# A nanobody against an Acidobacteriota DUF3805 protein

The target is a DUF3805 domain-containing protein from an Acidobacteriota bacterium.

Target sequence: MPVLTDPMGWFTVEVPDGWNRHTEDCVTTLRSPRGIGLLYLSAARHSRGRQDSFGGADFLSRFLRSLGLEVEESEIALTPGLGCRIYTYARRTESAHWTFWSVTDDETALLMSYACSLAELGRESEEVEGIVRSARLYHSAPLH

Starting nanobody, numbered sequentially along the chain: EVQLVESGGGLVQAGGSLRLSCVASGITIRLSFLAWYRQPPGNERDWVATINGGGTKYADSVKGRFTVSRDNAKNTLYLQMNSLEPEDTATYYCWDELTEIWGQGTLVTVSS

The predicted pose of the binder on its target:
């Protein structure tokens, strides 16, 4: 399983062979060779002393608000990850299914969103969930 | 609140060009699935073009003549329309797939 490493070194994920990747402006887009859905990845790390900005479901709520969605924290699920916590929210529109994740260890957050058409729902869910569950967050040594 | 505001429509002669804009607020278009639709007079709304992180797609009737693009810094979606034909006459709308919100539209009239 190829490992995708964030250019800033803040996270890694395991990506299935043959998936296309493109990074622009610190956002990485992943798509299978079958062209089913799109997975976006981006990361944030807060300044020293501001650890509550990534904690809990609130960070995912704020991200969803930046996409035009008002989501209550009670609608956000929590599961454990690899030394981190995974917050999840899903939404269905008339044409697509979306799933959103915030993967965090209180200093670094990896935001992911996935979308596919309703007709293609489930066709790559195991692969996408595998990418999400493989996420590891890193604390680089301070440069100064 | 999410808003999508189209502009740039007008009267143009066949063979001419127009560039439409859709300014978004309340969403970050870099992470969005956005599209242009058009509604010819007396007809239903038809898909024109889509842009997302996977690239762009076009309806067959506009391929090679229309180009969708975005400026993430201005949170603005564009539709460049070249080689316009009278059958391109319509109200043009931008649309966000995730929120299902439409703009109010901008009228394009192509005269022969």
């Amino acid at each position: 399983m190829p490992v995708l490493t964030d250019p800033m070194g803040w996270f890694t994920v395991e990506v299935p062979d043959g998936w296309n990747r493109h990074t622009e402006d610190c956002v990485t887009t992943l798509r299978s060779p079958r062209g089913i859905g799109l997975l976006y990845l981006s990361a944030a790390r807060h300044s020293r002393g501001r650890q509550d900005s990534f904690g809990g479901a609130d960070f995912l709520s704020r991200f969803l608000r930046s996409l035009g969605l008002e989501v209550e924290e009670s609608e956000i699920a929590l599961t454990p990850g690899l030394g981190c916590r995974i917050y999840t929210y899903a939404r269905r529109t008339e044409s697509a299914h979306w799933t959103f994740w915030s993967v965090t260890d209180d200093e670094t957050a990896l935001l992911m969103s996935y979308a596919c058409s309703l007709a293609e729902l489930g066709r790559e869910s195991e692969e996408v969930e595998g990418i999400v569950r493989s996420a590891r967050l890193y604390h680089s040594a301070p440069l100064h | 609140e999410v808003q999508l505001v189209e502009s740039g429509g007008g009267l143009v002669q066949a063979g001419g060009s127009l560039r439409l804009s859709c300014v978004a607020s309340g969403i970050t278009i870099r992470l969005s699935f956005l599209a242009w639709y058009r509604q010819p007079p007396g007809n239903e709304r038809d898909w024109v073009a889509t842009i997302n992180g996977g690239g762009t797609k076009y309806a067959d009737s506009v391929k090679g003549r229309f180009t969708v693009s975005r400026d993430n810094a201005k949170n603005t979606l564009y539709l460049q329309m070249n080689s316009l034909e009278p059958e391109d006459t319509a109200t043009y709308y931008c649309w966000d797939e995730l929120t299902e919100i439409w703009g109010q539209g901008t009228l394009v009239t192509v005269s022969s």

All structures and binding effects here are computed, not measured, and the predictions may be mistaken.

## CDR1 and CDR3 against the target's helix and strands

The first trial puts arginine in place of Gly26 in the nanobody's CDR1, and computed binding goes down sharply. Glycine makes a backbone hydrogen bond with target Gly68, whereas arginine only grazes that residue and its neighbours Arg65 and Ser66. Farther away, binder Glu97 loses its hydrogen bonds to target Thr93 and Trp98. The loop may need glycine's small size or backbone freedom.

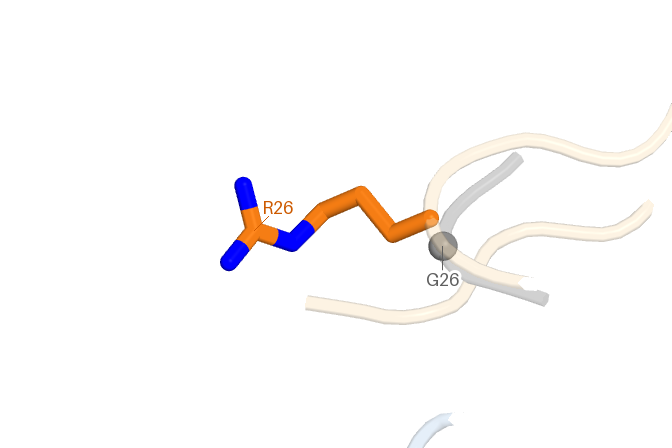
Arginine in place of Gly26, with the old side chain gray and the new one orange; target residues, blue in these close-ups, are too distant to be drawn here. In every panel, a dashed line is a polar contact in that particular model; some don't hold up in repeat predictions, and the text doesn't count them.

The next trial combines methionine in place of Arg30, tyrosine in place of Gly53 and asparagine in place of Glu97. It ranks far worse and cannot be placed reliably on the target. In the parent sequence, Arg30 rests on target Val27, the backbone of Gly53 bonds to target Tyr40, and Glu97 hydrogen-bonds to target Thr93, Ser95, Ala96 and Trp98. Disturbing any of these could be responsible.

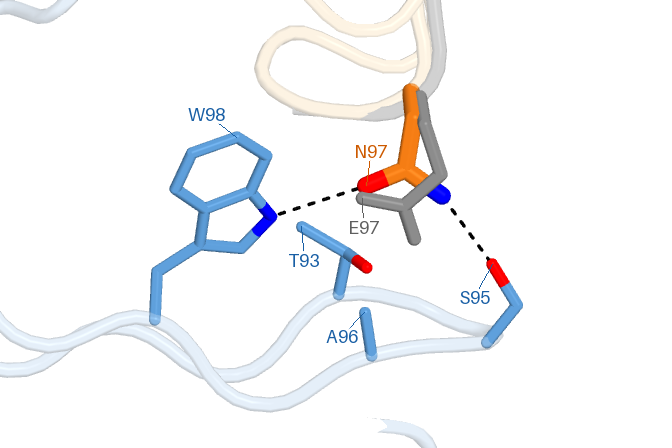
Asparagine in place of Glu97, with target Thr93, Ser95, Ala96 and Trp98.

With phenylalanine in place of Leu98 in CDR3, the design is expected to be a much weaker binder, and its position becomes uncertain. The leucine nestles among target Leu67, Leu69, Trp98 and Phe100, while its backbone bonds to target Arg91. Phenylalanine is also hydrophobic, so the likely problem is the size and shape of its ring.

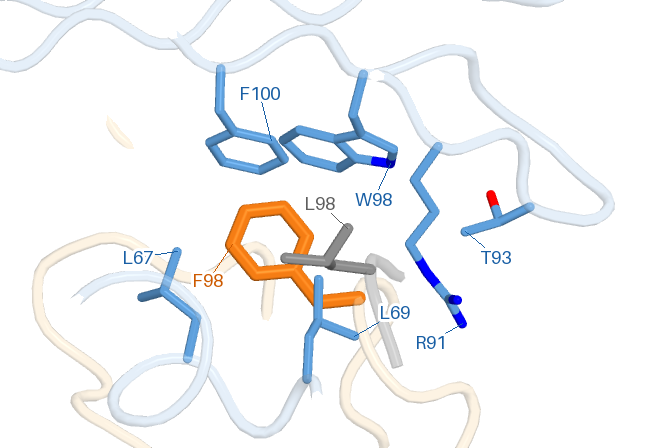
Phenylalanine in place of Leu98, among target Leu67, Leu69, Trp98 and Phe100.

Isoleucine in place of Thr28 comes out far behind in the prediction. Threonine hydrogen-bonds to the backbone of target Ser66 through both its own backbone and its hydroxyl. Isoleucine gives up these bonds and leans on target Leu67, which binder Ile27 no longer packs against. Hydrophobic contact seems a poor substitute for this polar attachment to the helix.

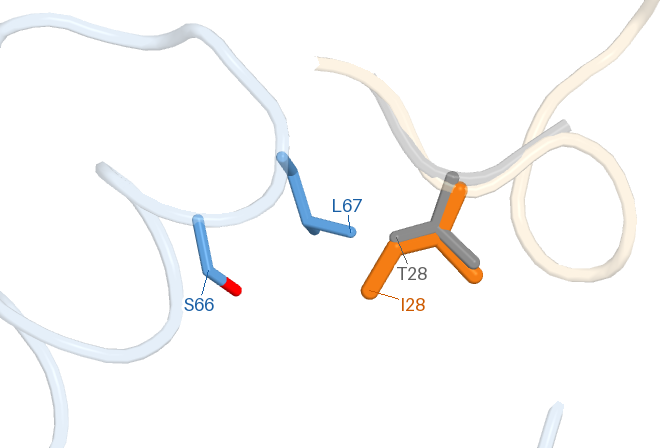
Isoleucine in place of Thr28, beside target Ser66 and Leu67.

Lysine in place of Leu98 makes the modelled interface deteriorate badly, leaving no dependable binding geometry. Occupying the leucine's pocket would put a positive charge among nonpolar side chains and near target Arg91, which is probably costly.

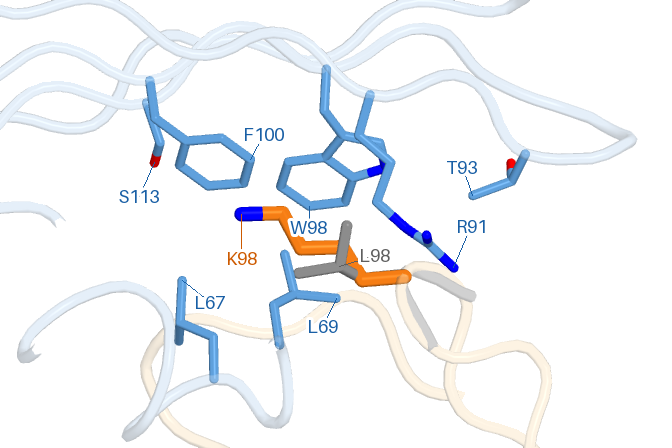
Lysine in place of Leu98, overlaid on the parent's pose, with target Leu67, Leu69, Arg91, Trp98 and Phe100.

Aspartate in place of Gly26 also ranks far worse, with no trustworthy placement. The target's Arg65 is nearby, but the opposite charge brings no apparent benefit. Since both charges fare badly here, the loss of glycine itself is the simpler explanation.

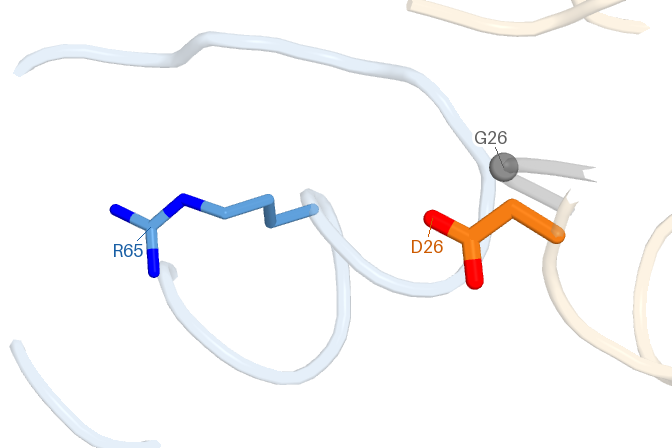
Aspartate in place of Gly26, overlaid on the parent's pose, near target Arg65.

## CDR2 and the neighbouring loops

With alanine in place of Gly54 in CDR2, computed binding goes up. Glycine hardly reaches target Arg31 and Leu38, while the added methyl group packs against both, plausibly filling a small gap. Binder Gly26 loses its bond to target Gly68, so that bond appears dispensable. This variant becomes the parent sequence.

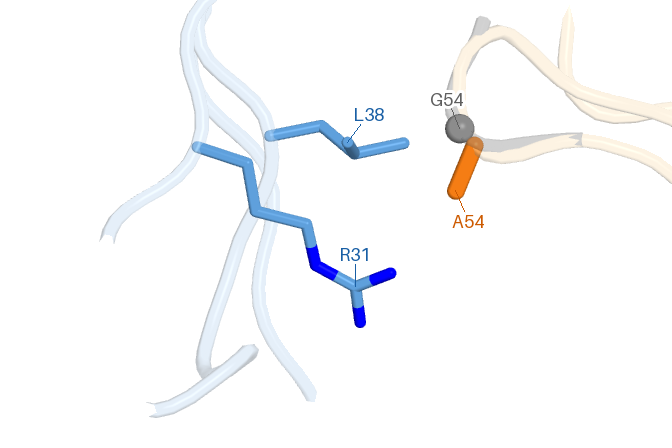
Alanine in place of Gly54, with target Arg31 and Leu38.

Phenylalanine in place of Leu31 in CDR1 ranks about level with the parent sequence. The ring keeps leucine's contacts with target Val27, Phe63 and Leu67 but drops the one with Tyr40. This hydrophobic patch seems to accept either side chain, and the leucine stays.

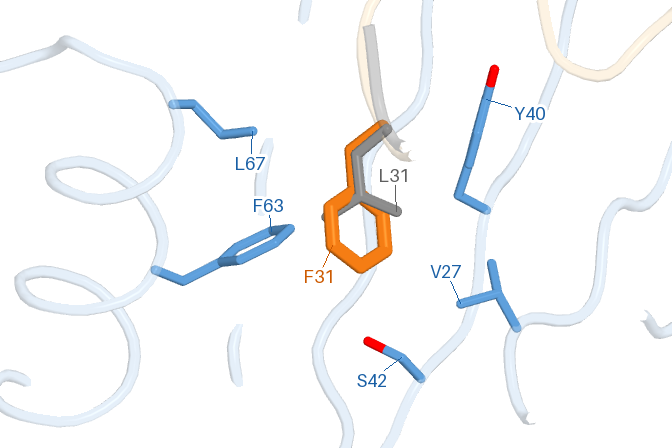
Phenylalanine in place of Leu31, with target Val27, Tyr40, Phe63 and Leu67.

Serine in place of Ala54 sends computed binding steeply down. It gains a hydrogen bond to target Arg31 but stops packing on target Leu38, and binder Thr28 loses its side-chain bond to target Ser66. A methyl group may suit this spot better than a hydroxyl, though the contacts hardly explain so large a drop.

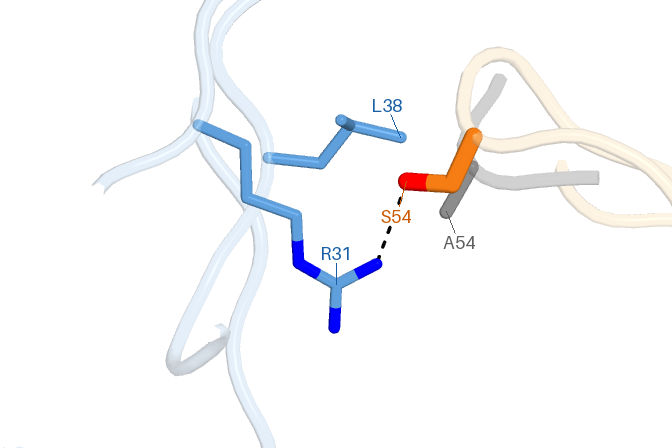
Serine in place of Ala54, with target Arg31 and Leu38.

A trial with asparagine in place of Thr28, methionine in place of Gly53 and proline in place of Leu98 falls far behind in the prediction, without a reliable bound arrangement. These positions supply the parent's bonds to target Ser66, Tyr40 and Arg91, respectively. Proline also constrains the backbone and cannot fill a pocket as leucine does, but its share of the damage is unknown.

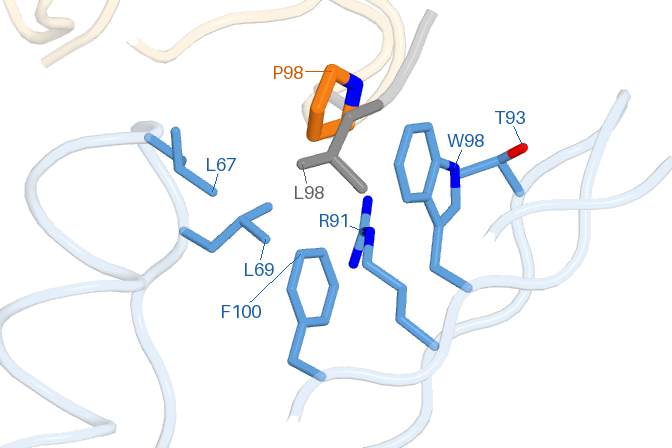
Proline in place of Leu98, with target Leu67, Leu69, Arg91, Trp98 and Phe100.

Isoleucine in place of Gly26, glycine in place of Ser32 and valine in place of Leu98 together give what is expected to be a far weaker binder. No convincing complex emerges. Binder Ser32 only brushes target Tyr40, so suspicion falls more on the other positions, both sensitive when mutated alone. Valine may be too short for the leucine's pocket.

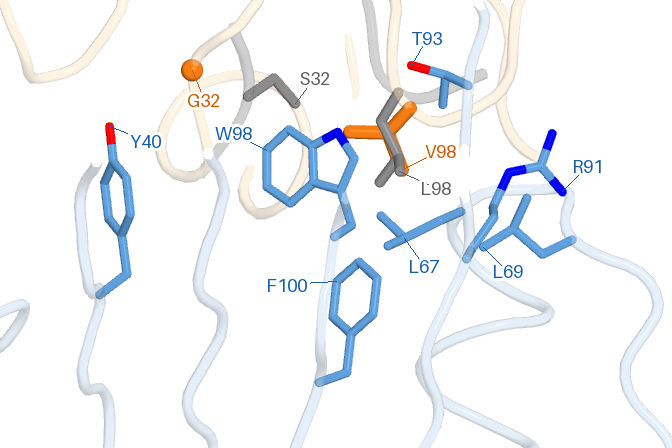
Valine in place of Leu98 and glycine in place of Ser32, with target Tyr40, Leu67, Leu69, Trp98 and Phe100.

## The rim of the helix and the loop at target Thr93

Histidine in place of Ile27 leaves computed binding essentially unchanged. Isoleucine packs on target Leu67, and histidine reaches Gly68 as well. Binder Thr28 now also leans on Leu67 and loses its side-chain bond to target Ser66, keeping the backbone one. Meanwhile, binder Val2 leaves target Gly68 and binder Leu31 leaves target Val27. Gains and losses seem to cancel, and the mutation is not kept.

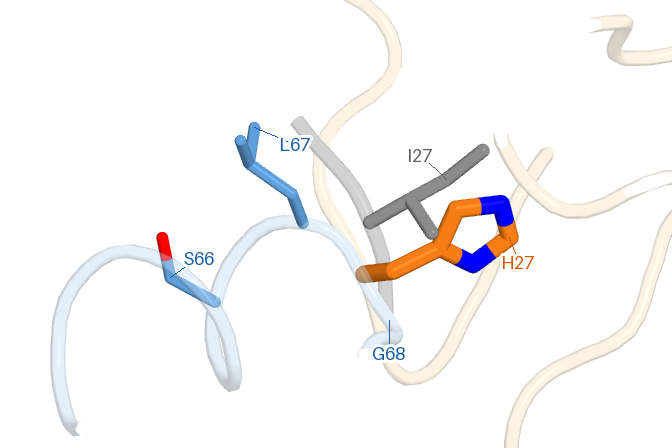
Histidine in place of Ile27, with target Ser66, Leu67 and Gly68.

The modelled interface deteriorates severely with valine in place of Ile27, glutamate in place of Trp95 and serine in place of Thr99, and the nanobody's placement is unclear. In the parent sequence, Ile27 and Thr99 pack on target Leu67 and Gly68, while Trp95 scarcely meets target Ser95. Shorter side chains might loosen the packing, or losing tryptophan might unsettle CDR3; this trial cannot separate the possibilities.

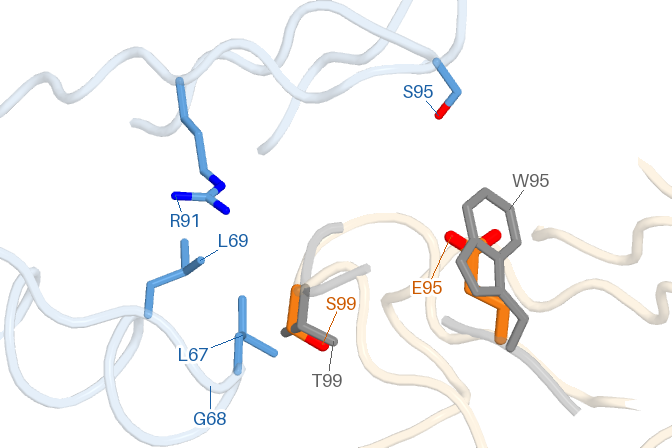
Serine in place of Thr99 and glutamate in place of Trp95, with target Leu67, Gly68 and Ser95.

Valine in place of Glu97 ranks worse. Glutamate's hydrogen bonds to target Thr93, Ser95 and Trp98 give way to simple packing on Trp98, and binder Leu98 loses its backbone bond to target Arg91. Valine's side chain cannot accept hydrogen bonds, which this site appears to favor.

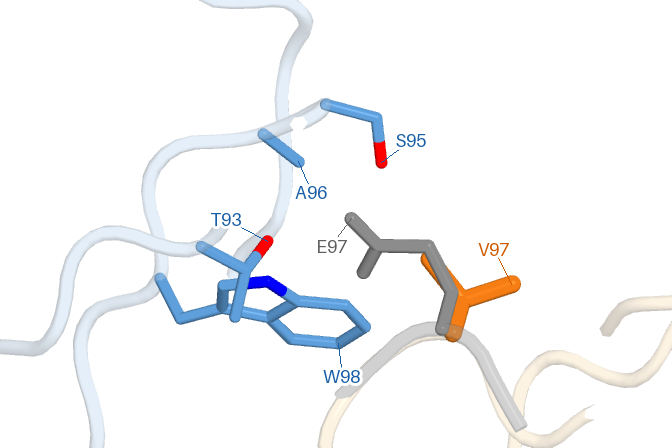
Valine in place of Glu97, with target Thr93, Ser95, Ala96 and Trp98.

The following trial joins histidine in place of Ile27, phenylalanine in place of Leu31 and asparagine in place of Lys57. It comes out ahead in the prediction, and all three mutations enter the parent sequence. Histidine again covers target Leu67 and Gly68, with the same shifts at binder Val2 and Thr28. Phenylalanine now keeps all of leucine's partners, including target Tyr40, from which binder Phe33 withdraws.

Neither CDR1 mutation helps alone, and position 57 in CDR2 has no stable target contact before or after. The gain could reflect cooperation within CDR1, an indirect effect of asparagine, or both.

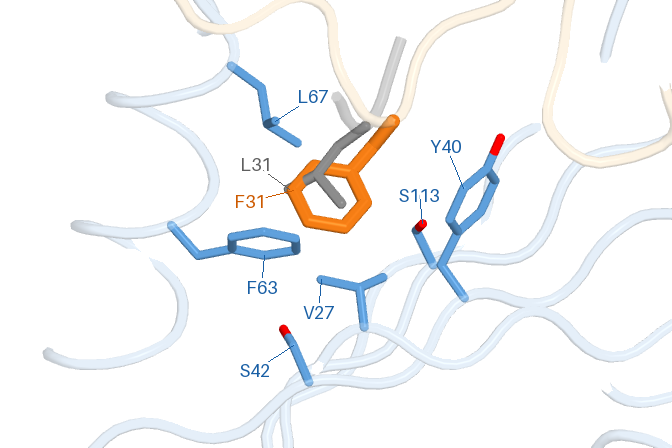
Phenylalanine in place of Leu31, with target Val27, Tyr40, Phe63 and Leu67.

## The surface around target Trp98

Computed binding drops heavily with glutamate in place of Gly53, tyrosine in place of Leu98 and glycine in place of Glu100, and no credible docking remains. The parent's Gly53 bonds to target Tyr40, and its Glu100 forms a salt bridge with target Arg91, which glycine cannot make. Tyrosine may crowd the pocket as phenylalanine seems to, but no single mutation can be blamed.

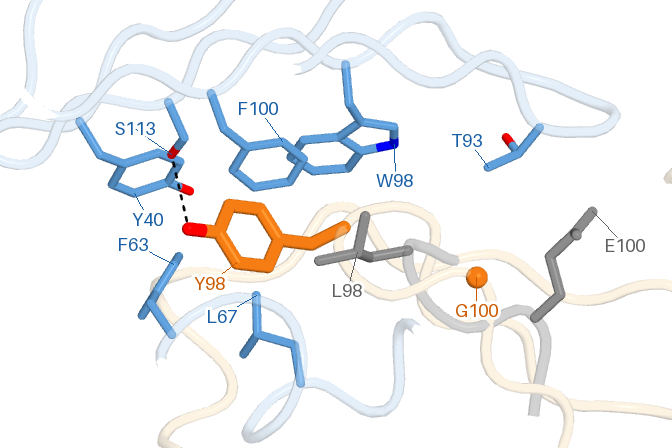
Tyrosine in place of Leu98 and glycine in place of Glu100, with target Leu67, Thr93, Trp98 and Phe100.

With isoleucine in place of Phe33 in CDR1, the design is expected to be a stronger binder and becomes the parent sequence. Phenylalanine packs on target Leu38, Trp98 and Ala115, whereas isoleucine keeps only Trp98. Binder Asn52 and Ala54 also lose their packing on target Leu38 and Arg31, respectively. These losses do not explain the gain; perhaps a smaller side chain eases crowding near the new binder Phe31.

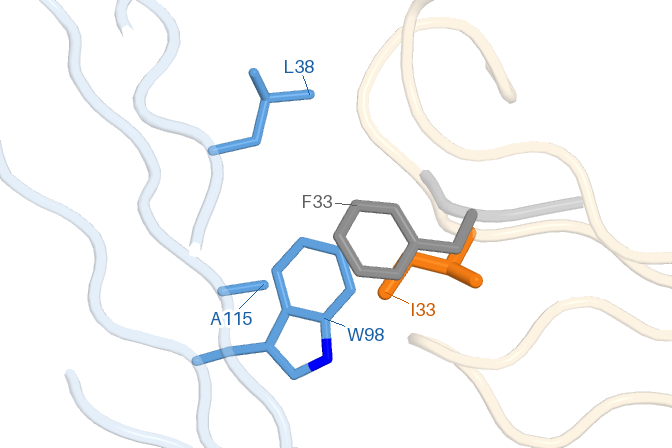
Isoleucine in place of Phe33, with target Leu38, Trp98 and Ala115.

Glycine in place of Thr28, glycine in place of Ile33 and leucine in place of Trp95 together rank much worse. Position 28 loses its backbone bond to target Ser66, the glycines only skim target Leu67 and Trp98, and Leu95 makes no lasting target contact. Binder His27, Arg30 and Phe31 lose contacts too. New backbone bonds from binder Gly53 and Glu97 to target Arg31 and Thr93 apparently cannot offset a loosened CDR1, though the mutations' separate effects are unknown.

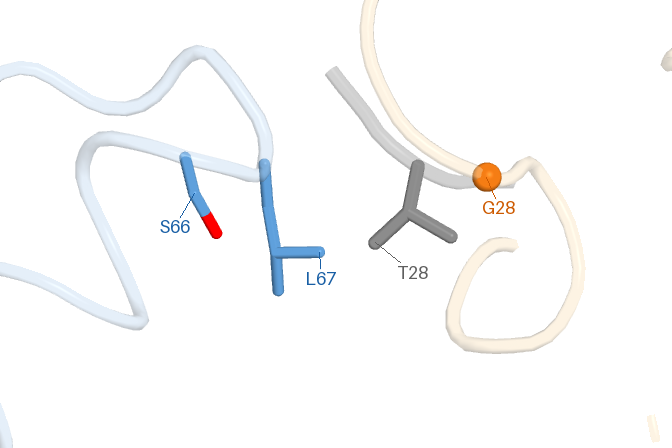
Glycine in place of Thr28, beside target Ser66 and Leu67.

## The whole interface

The best design carries His27, Phe31, Ile33, Ala54 and Asn57. It ranks far better than the starting nanobody, and its interface is predicted with confidence.

Final sequence: EVQLVESGGGLVQAGGSLRLSCVASGHTIRFSILAWYRQPPGNERDWVATINGAGTNYADSVKGRFTVSRDNAKNTLYLQMNSLEPEDTATYYCWDELTEIWGQGTLVTVSS

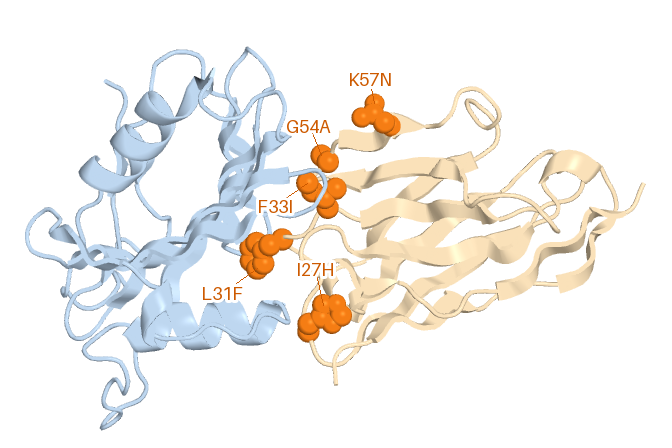
The final complex, with the target pale blue, the binder pale orange and the side chains that differ from the start as orange spheres.

The predictions favor a binder anchored by CDR3 and CDR1. In CDR3, they favor leucine at 98 for the pocket of target Leu67, Leu69, Trp98 and Phe100, and glutamate at 97 to hydrogen-bond with target Thr93, Ser95 and Trp98. Binder Glu100 pairs with target Arg91, although its value is not tested alone.

In CDR1, they favor glycine at 26 and threonine at 28, whose backbone bonds to target Ser66. Binder position 31 takes leucine or phenylalanine against target Val27, Tyr40, Phe63 and Leu67, and position 27 takes isoleucine or histidine against Leu67. In the final setting, isoleucine beats phenylalanine at 33, beside target Trp98. In CDR2, alanine is preferred at 54.

The predictions argue against phenylalanine or lysine at binder position 98, a charged side chain at 26, isoleucine at 28, valine at 97 and serine at 54.